# Substitutions in a minibinder against a bacterial plasmid stabilization system protein

The target was a bacterial plasmid stabilization system protein.

Target sequence: MQYRLIIQPKAKKTIKELERTNPKKLKRVNKTLGQMEAGLEAPGLNPHPYKGWKTDDGYQVFEVYVENKTPGAYRIFWFYGSGRKEITILEITPHP

Starting binder sequence: MTPEEFEKILLKFFFALNEGKYEKVKKIYKKHPLLQEYFSKYKDLKEYKKAVFRKDEKKKDELLDKNKRKFANDIEEIIEEYKKLQ

None of these binders was made or tested; structures and binding effects alike were predicted.

## F14Y/K21R/E80Q

Under F14Y/K21R/E80Q, predicted binding was severely impaired relative to the start. No reliable pose emerged, so we had only the old contacts to consult. Binder Phe14, on helix 1, had rested against target Phe62 and Tyr80. The binder's loop residue Lys21 and helix 5 residue Glu80 had formed salt bridges with target Glu41 and Lys51, respectively. Arginine kept the positive charge, leaving the added hydroxyl and the lost acid as likelier suspects.

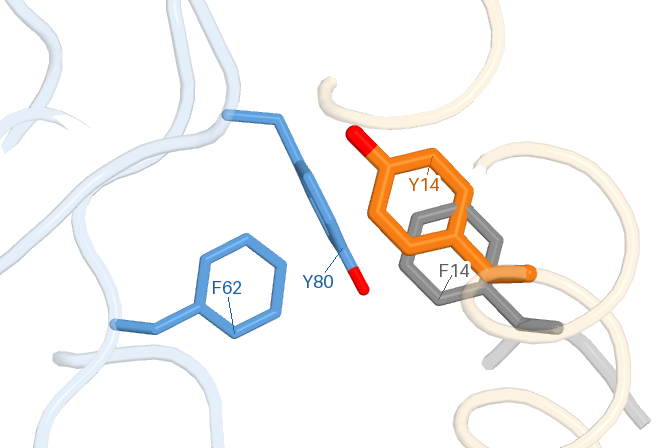
F14Y, with the old side chain in gray, the new one in orange, and target Phe62 and Tyr80 in blue. Throughout, dashed lines are the polar contacts of just the one model drawn; the text follows the consensus of the predictions, so the two can differ.

## F14P/A16I/N18G

This step tried F14P/A16I/N18G; modelled binding dropped sharply, with no dependable pose. Binder Asn18 had hydrogen-bonded to target Tyr80, while binder Ala16 had only grazed target Glu41. Proline lacks a backbone hydrogen-bond donor and glycine is very flexible, so together they may have destabilized helix 1.

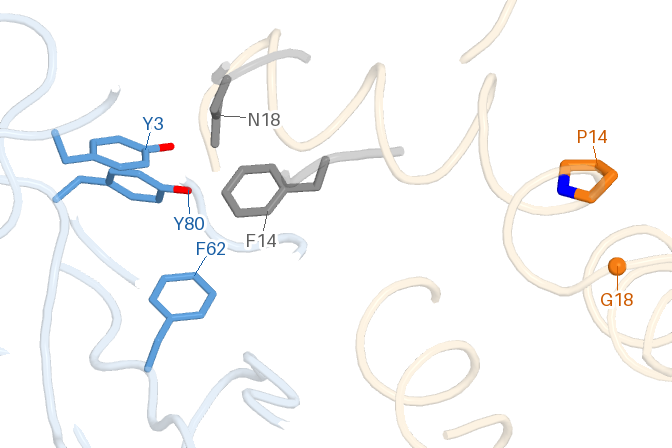
N18G and F14P, overlaid on the earlier pose, with target Tyr3, Phe62 and Tyr80.

## F14T/E19F/R69V

For F14T/E19F/R69V, the prediction was a large loss of affinity, and the binder could not be placed with confidence. Its Glu19, on helix 1, had hydrogen-bonded to target Tyr3 and the Leu40 backbone. Its Arg69, on helix 5, had bonded to the target's Gly81 backbone. Neither hydrophobic replacement could supply such bonds, though losing the ring at binder position 14 may also have mattered.

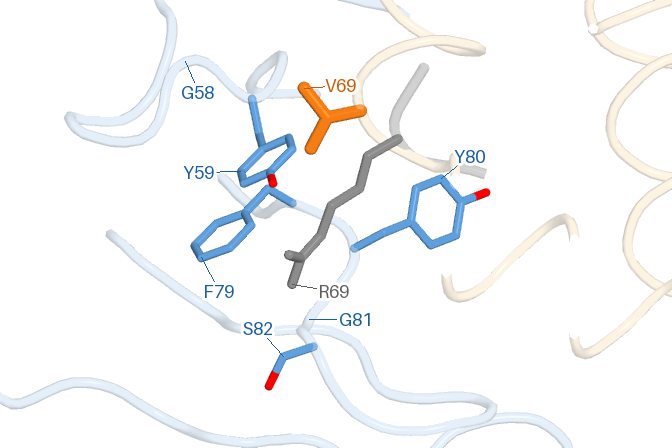
R69V, overlaid on the earlier pose, with target residues including Tyr59, Gly81 and Ser82.

## L11K/D65E/E76Q

Computed binding under L11K/D65E/E76Q was greatly impaired, and the pose was uncertain. Binder Leu11, on helix 1, had lain against target His48 and Pro49, where a charge was probably unwelcome. On helix 5, binder Asp65 had paired with target Arg84, and binder Glu76 had contacted target Lys51 and the Gly52 backbone. Any of these substitutions could have contributed.

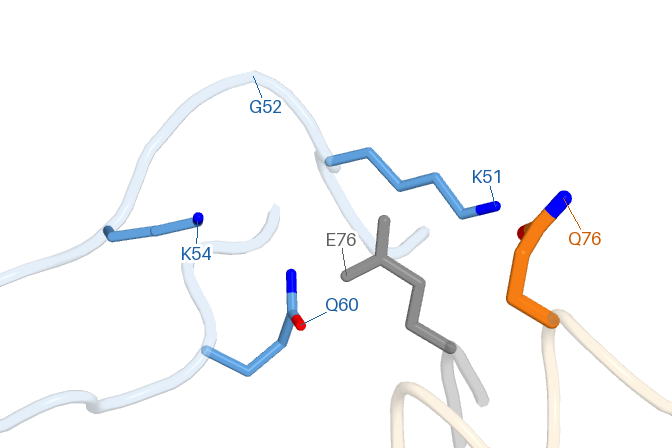
E76Q with target Lys51, Gly52, Lys54 and Gln60.

## D61E/R69H/E76A

Next came D61E/R69H/E76A; binding rose, according to the model, and this became the running best. Binder His69 kept arginine's contacts with target Tyr59 and the Gly81 backbone, and added packing and a backbone hydrogen bond at target Tyr80. A compact ring that can hydrogen-bond plausibly suited this exposed backbone.

Binder Ala76 settled against target Pro49 and Gln60, while binder Glu61 lost the salt bridge to target Arg84. The binder's Phe14 also drew away from target Phe62 and Tyr80. The gain could not be assigned to any one substitution.

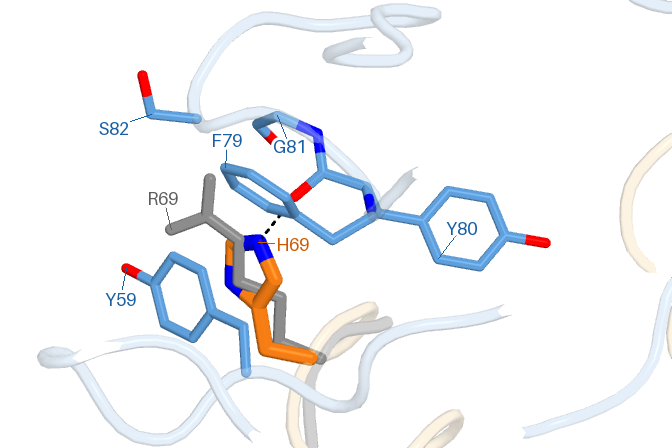
R69H with target Tyr59, Phe79, Tyr80, Gly81 and Ser82.

## N18M/E19D/I75L

For N18M/E19D/I75L, the predicted outcome was a gain of affinity, and all three were carried into the running best. Binder Met18 traded a hydrogen bond to target Tyr80 for packing against it. The shorter binder Asp19 kept the bonds to target Tyr3 and the Leu40 and Glu41 backbone, and its own backbone bonded to target Gln2, although its charge sat near that of Glu41.

On helix 5, binder Leu75 reached target Pro49 and Phe62, where isoleucine had made no lasting contact. Added hydrophobic packing and a closer polar fit may both have helped.

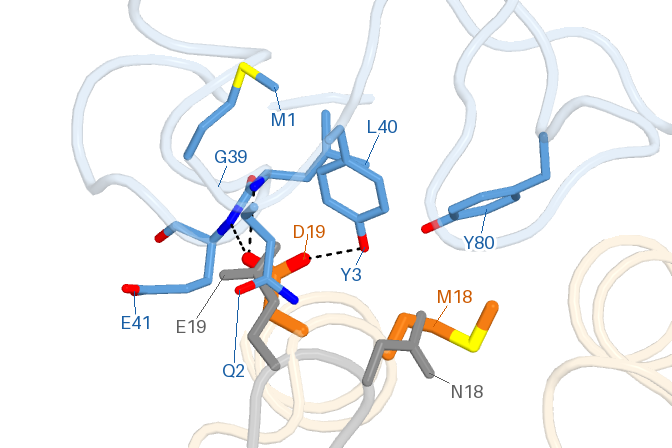
E19D and N18M with target residues including Gln2, Tyr3, Leu40, Glu41 and Tyr80.

## F15Y/D65L/N73M

Under F15Y/D65L/N73M, expected binding was badly impaired, and no trustworthy pose remained. Binder Phe15, on helix 1, had nestled among target Leu40, Glu41, Pro47, Phe62, Trp78 and Tyr80, a largely hydrophobic site that may have disfavored a hydroxyl. The other substitutions removed binder Asp65's salt bridge to target Arg84 and binder Asn73's hydrogen bonds to the target backbone at Gly58 and Gln60.

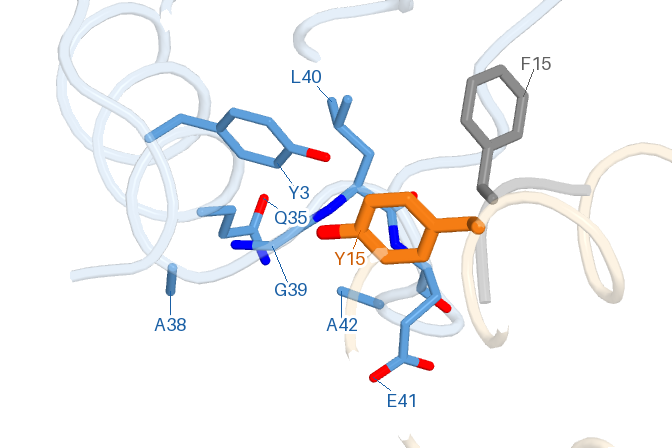
F15Y, overlaid on the earlier pose, with target residues including Tyr3, Gly39, Leu40 and Glu41.

## A16L/V25A/F71M

This step tried A16L/V25A/F71M; modelled binding held roughly steady, and the running best stayed as it was. Binder Leu16 leaned on target Glu41, but binder Lys24 lost its salt bridge there, and binder Leu75 left target Pro49. These changes may have offset one another. Binder positions 25 and 71 had no sustained target contact before or after.

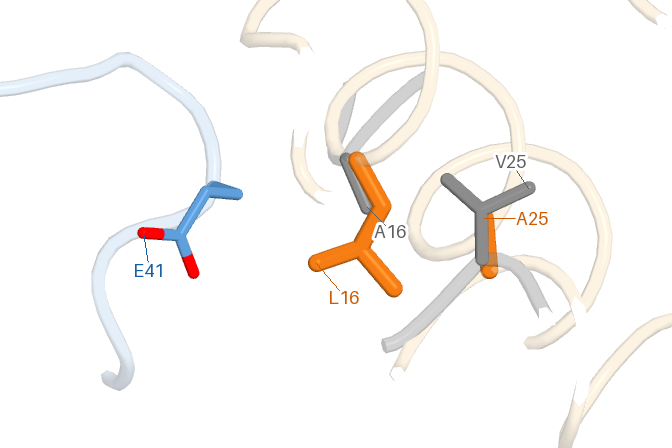
A16L and V25A with target Glu41.

## A72E/I79L/E80Y

The prediction for A72E/I79L/E80Y was a steep loss of affinity. All three sat on helix 5. Binder Glu72 still touched target Phe62, but an acid against an aromatic ring was probably a poorer match than alanine. Binder Leu79 lost isoleucine's contact with target Pro49, and the new tyrosine gave up the salt bridge to target Lys51. Binder His69 also lost its bonds to the target backbone.

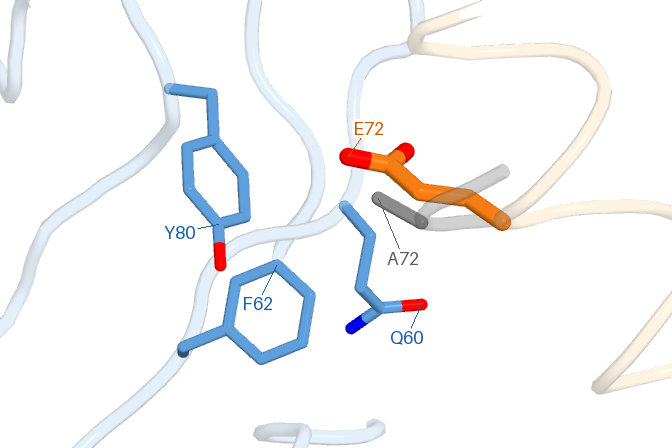
A72E with target Gln60, Phe62 and Tyr80.

## F14M/F15E/I79P

Predicted binding under F14M/F15E/I79P was strongly impaired. Binder Glu15 hydrogen-bonded to target Tyr3 and Tyr80 but abandoned target Pro47, Phe62 and Trp78. New polar bonds apparently could not repay the lost packing. Neither Met14 nor Pro79 of the binder held a target contact, and the proline may have distorted helix 5.

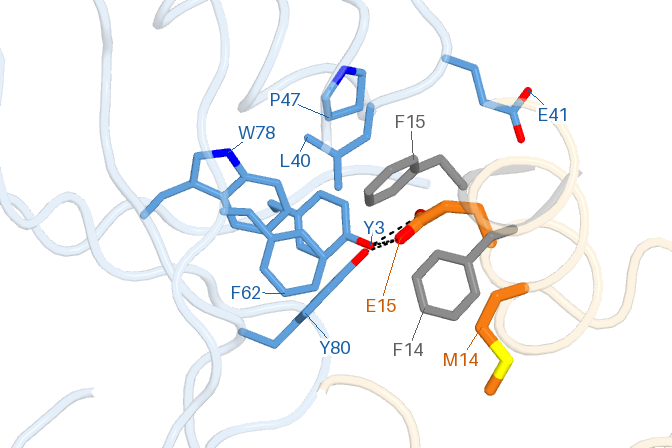
F15E and F14M with target residues including Tyr3, Leu40, Phe62, Trp78 and Tyr80.

## L11F/D19E/H69R

Then came L11F/D19E/H69R; computed binding fell a long way, leaving no credible pose. Binder positions 19 and 69 had reverted to their starting residues, undoing parts of both earlier gains. Phenylalanine at binder position 11 may also have crowded target His48 and Pro49, but we could not separate these effects.

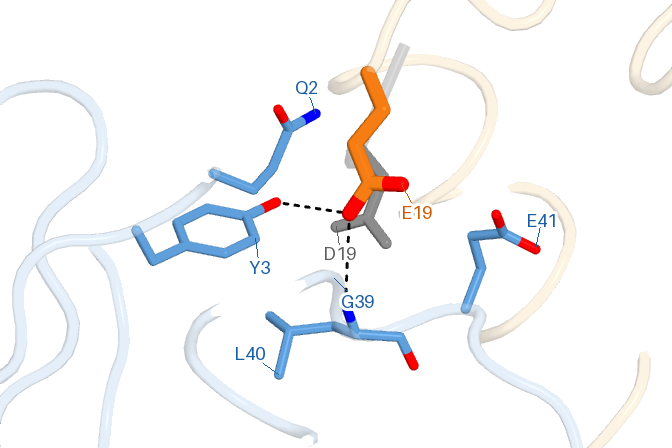
D19E with target Gln2, Tyr3, Gly39, Leu40 and Glu41.

## F14V/F15M/M18W

For F14V/F15M/M18W, the predicted outcome was a major loss of affinity. Binder Met15 kept part of phenylalanine's packing, binder Trp18 reached target Leu40, Phe62, Trp78 and Tyr80, and binder Val14 stayed clear. Across on helix 5, however, binder Asp65 lost its salt bridge, and binder Lys68 and His69 lost bonds to the target backbone. The bulky tryptophan may have gained its contacts at their expense.

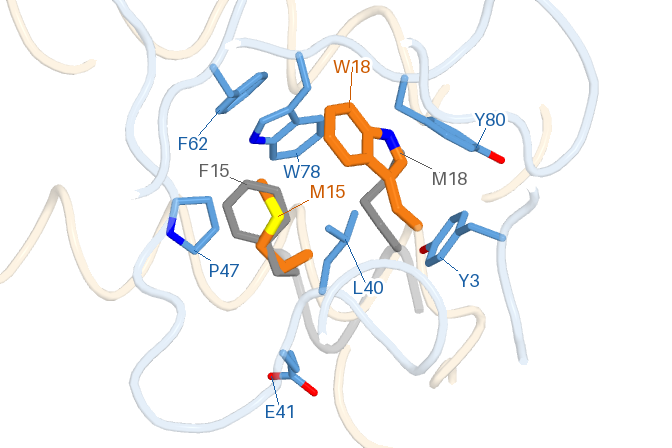
F15M and M18W with target residues including Leu40, Pro47, Phe62, Trp78 and Tyr80.

## E7P/F15N/M18Q

Under E7P/F15N/M18Q, modelled binding was severely impaired, and the binder moved on the target. Its Pro7 touched target His48, while its Asn15 and Gln18 now contacted target Met1 and Tyr3. Binder Asp19 lost its bonds to target Gln2 and Tyr3. Replacing hydrophobic side chains with amides probably removed what had held helix 1 in place.

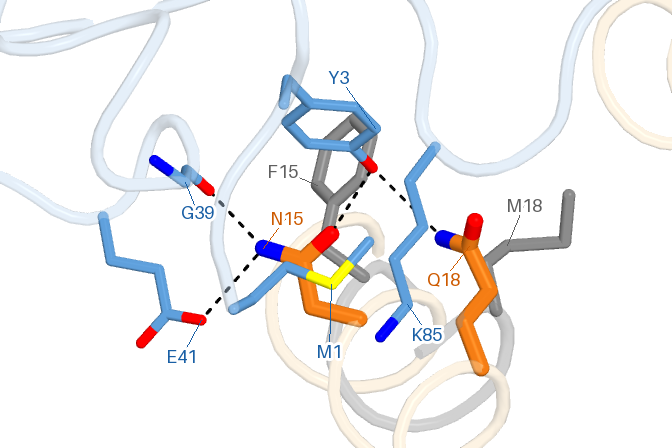
F15N and M18Q, with the old binder overlaid on the new pose, near target Met1, Tyr3, Gly39 and Glu41.

## E7F/E61D/N73T

This step tried E7F/E61D/N73T; predicted binding dropped steeply, and the pose changed. Binder Phe7, on helix 1, spread over target Pro47, His48, Pro49 and Phe62, while binder Phe15 lost target Pro47, suggesting that the rings competed. Binder Thr73 lacked asparagine's bonds to the target backbone. Binder Asp61 paired with target Arg84, as Glu61 by now did in the running best, making it a less likely cause.

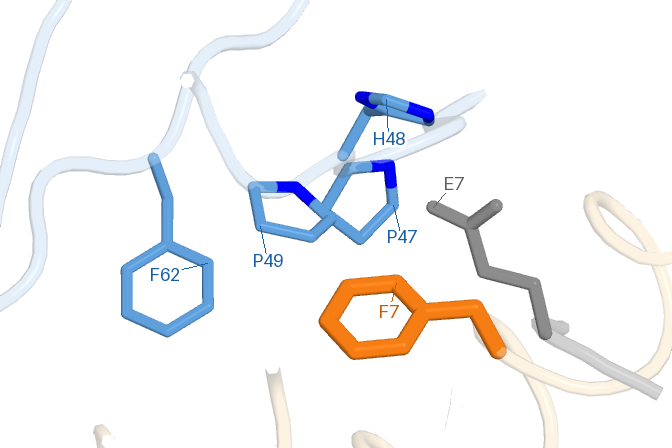
E7F, with the old binder overlaid on the new pose, near target Pro47, His48, Pro49 and Phe62.

## F15M/A16P/E80K

For F15M/A16P/E80K, the prediction was a loss of affinity. Binder Met15 retained target Leu40, Pro47 and Phe62 but missed Glu41, Trp78 and Tyr80, so it seemed only a partial substitute for the ring. Binder Lys80 could not pair with target Lys51. Binder Pro16 touched target Glu41, though perhaps at the cost of straining helix 1.

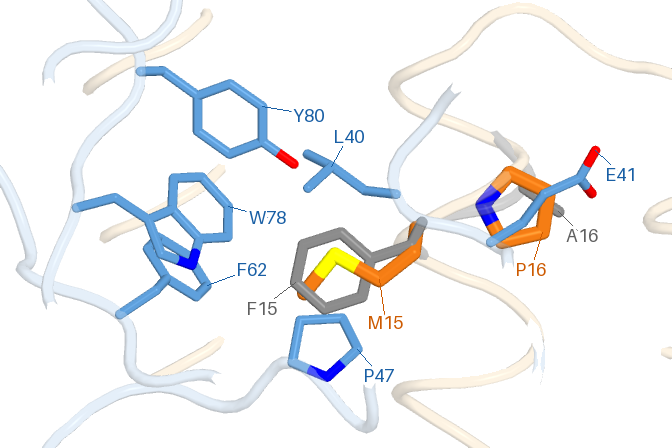
F15M and A16P with target Leu40, Glu41, Pro47, Phe62, Trp78 and Tyr80.

## K24E/K70E/A76K

Expected binding under K24E/K70E/A76K was greatly impaired. On helix 2, binder Glu24 put a like charge beside target Glu41, where lysine had made a salt bridge. Binder Lys76 only brushed target Gln60, binder Glu80 lost its bridge to target Lys51, and binder position 70 remained without steady contact. Poorer charge matching was a plausible cause, despite a new bridge from binder Lys21 to target Glu41.

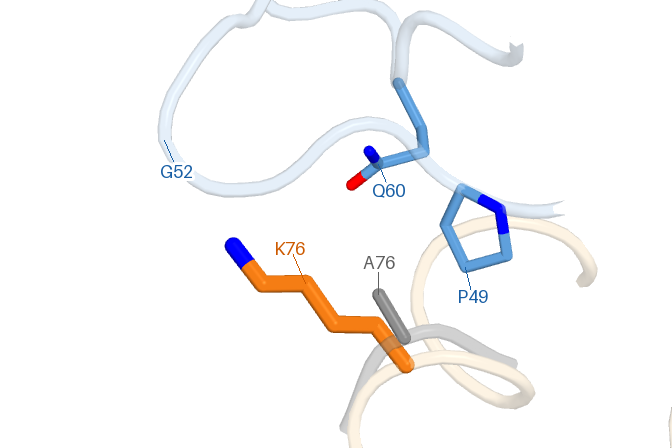
A76K with target Pro49, Gly52 and Gln60.

## N18M/E19D/D61E/R69H/I75L/E76A

The overall best design combined D61E/R69H/E76A with N18M/E19D/I75L. It was predicted to bind far better than the start, with a confidently modelled interface.

Final binder sequence: MTPEEFEKILLKFFFALMDGKYEKVKKIYKKHPLLQEYFSKYKDLKEYKKAVFRKDEKKKEELLDKNKHKFANDLAEIIEEYKKLQ

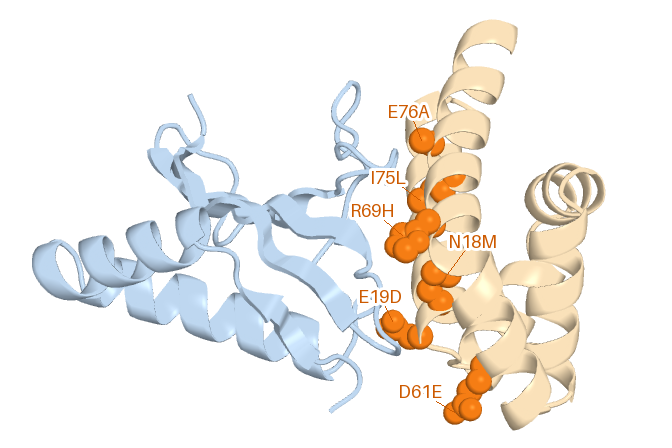
The final complex, with the target in pale blue, the binder in pale orange, and side chains that differ from the start as orange spheres.

So what did this target want from a binder? On helix 1, the predictions favored phenylalanine at 15, against target Leu40, Pro47, Phe62, Trp78 and Tyr80, flanked by leucine at 11 and methionine at 18. They also favored aspartate at 19, bonding to target Tyr3 and nearby backbone.

On helix 5, they favored histidine at 69, asparagine at 73 and lysine at 68 for hydrogen bonds to the target backbone, small alanines at 72 and 76, and aliphatic side chains at 75 and 79. Around these, the preferred design matched charges, with binder Lys24 opposite target Glu41, binder acids at 61 and 65 opposite target Arg84, and binder Glu80 opposite target Lys51.

The predictions disfavored designs that replaced binder Phe14 or Phe15, put proline into either main helix, added a large ring at 7, 11 or 18, placed an acid at 72, or reversed the matched charges. Because every step changed several residues together, each of these preferences remained an inference.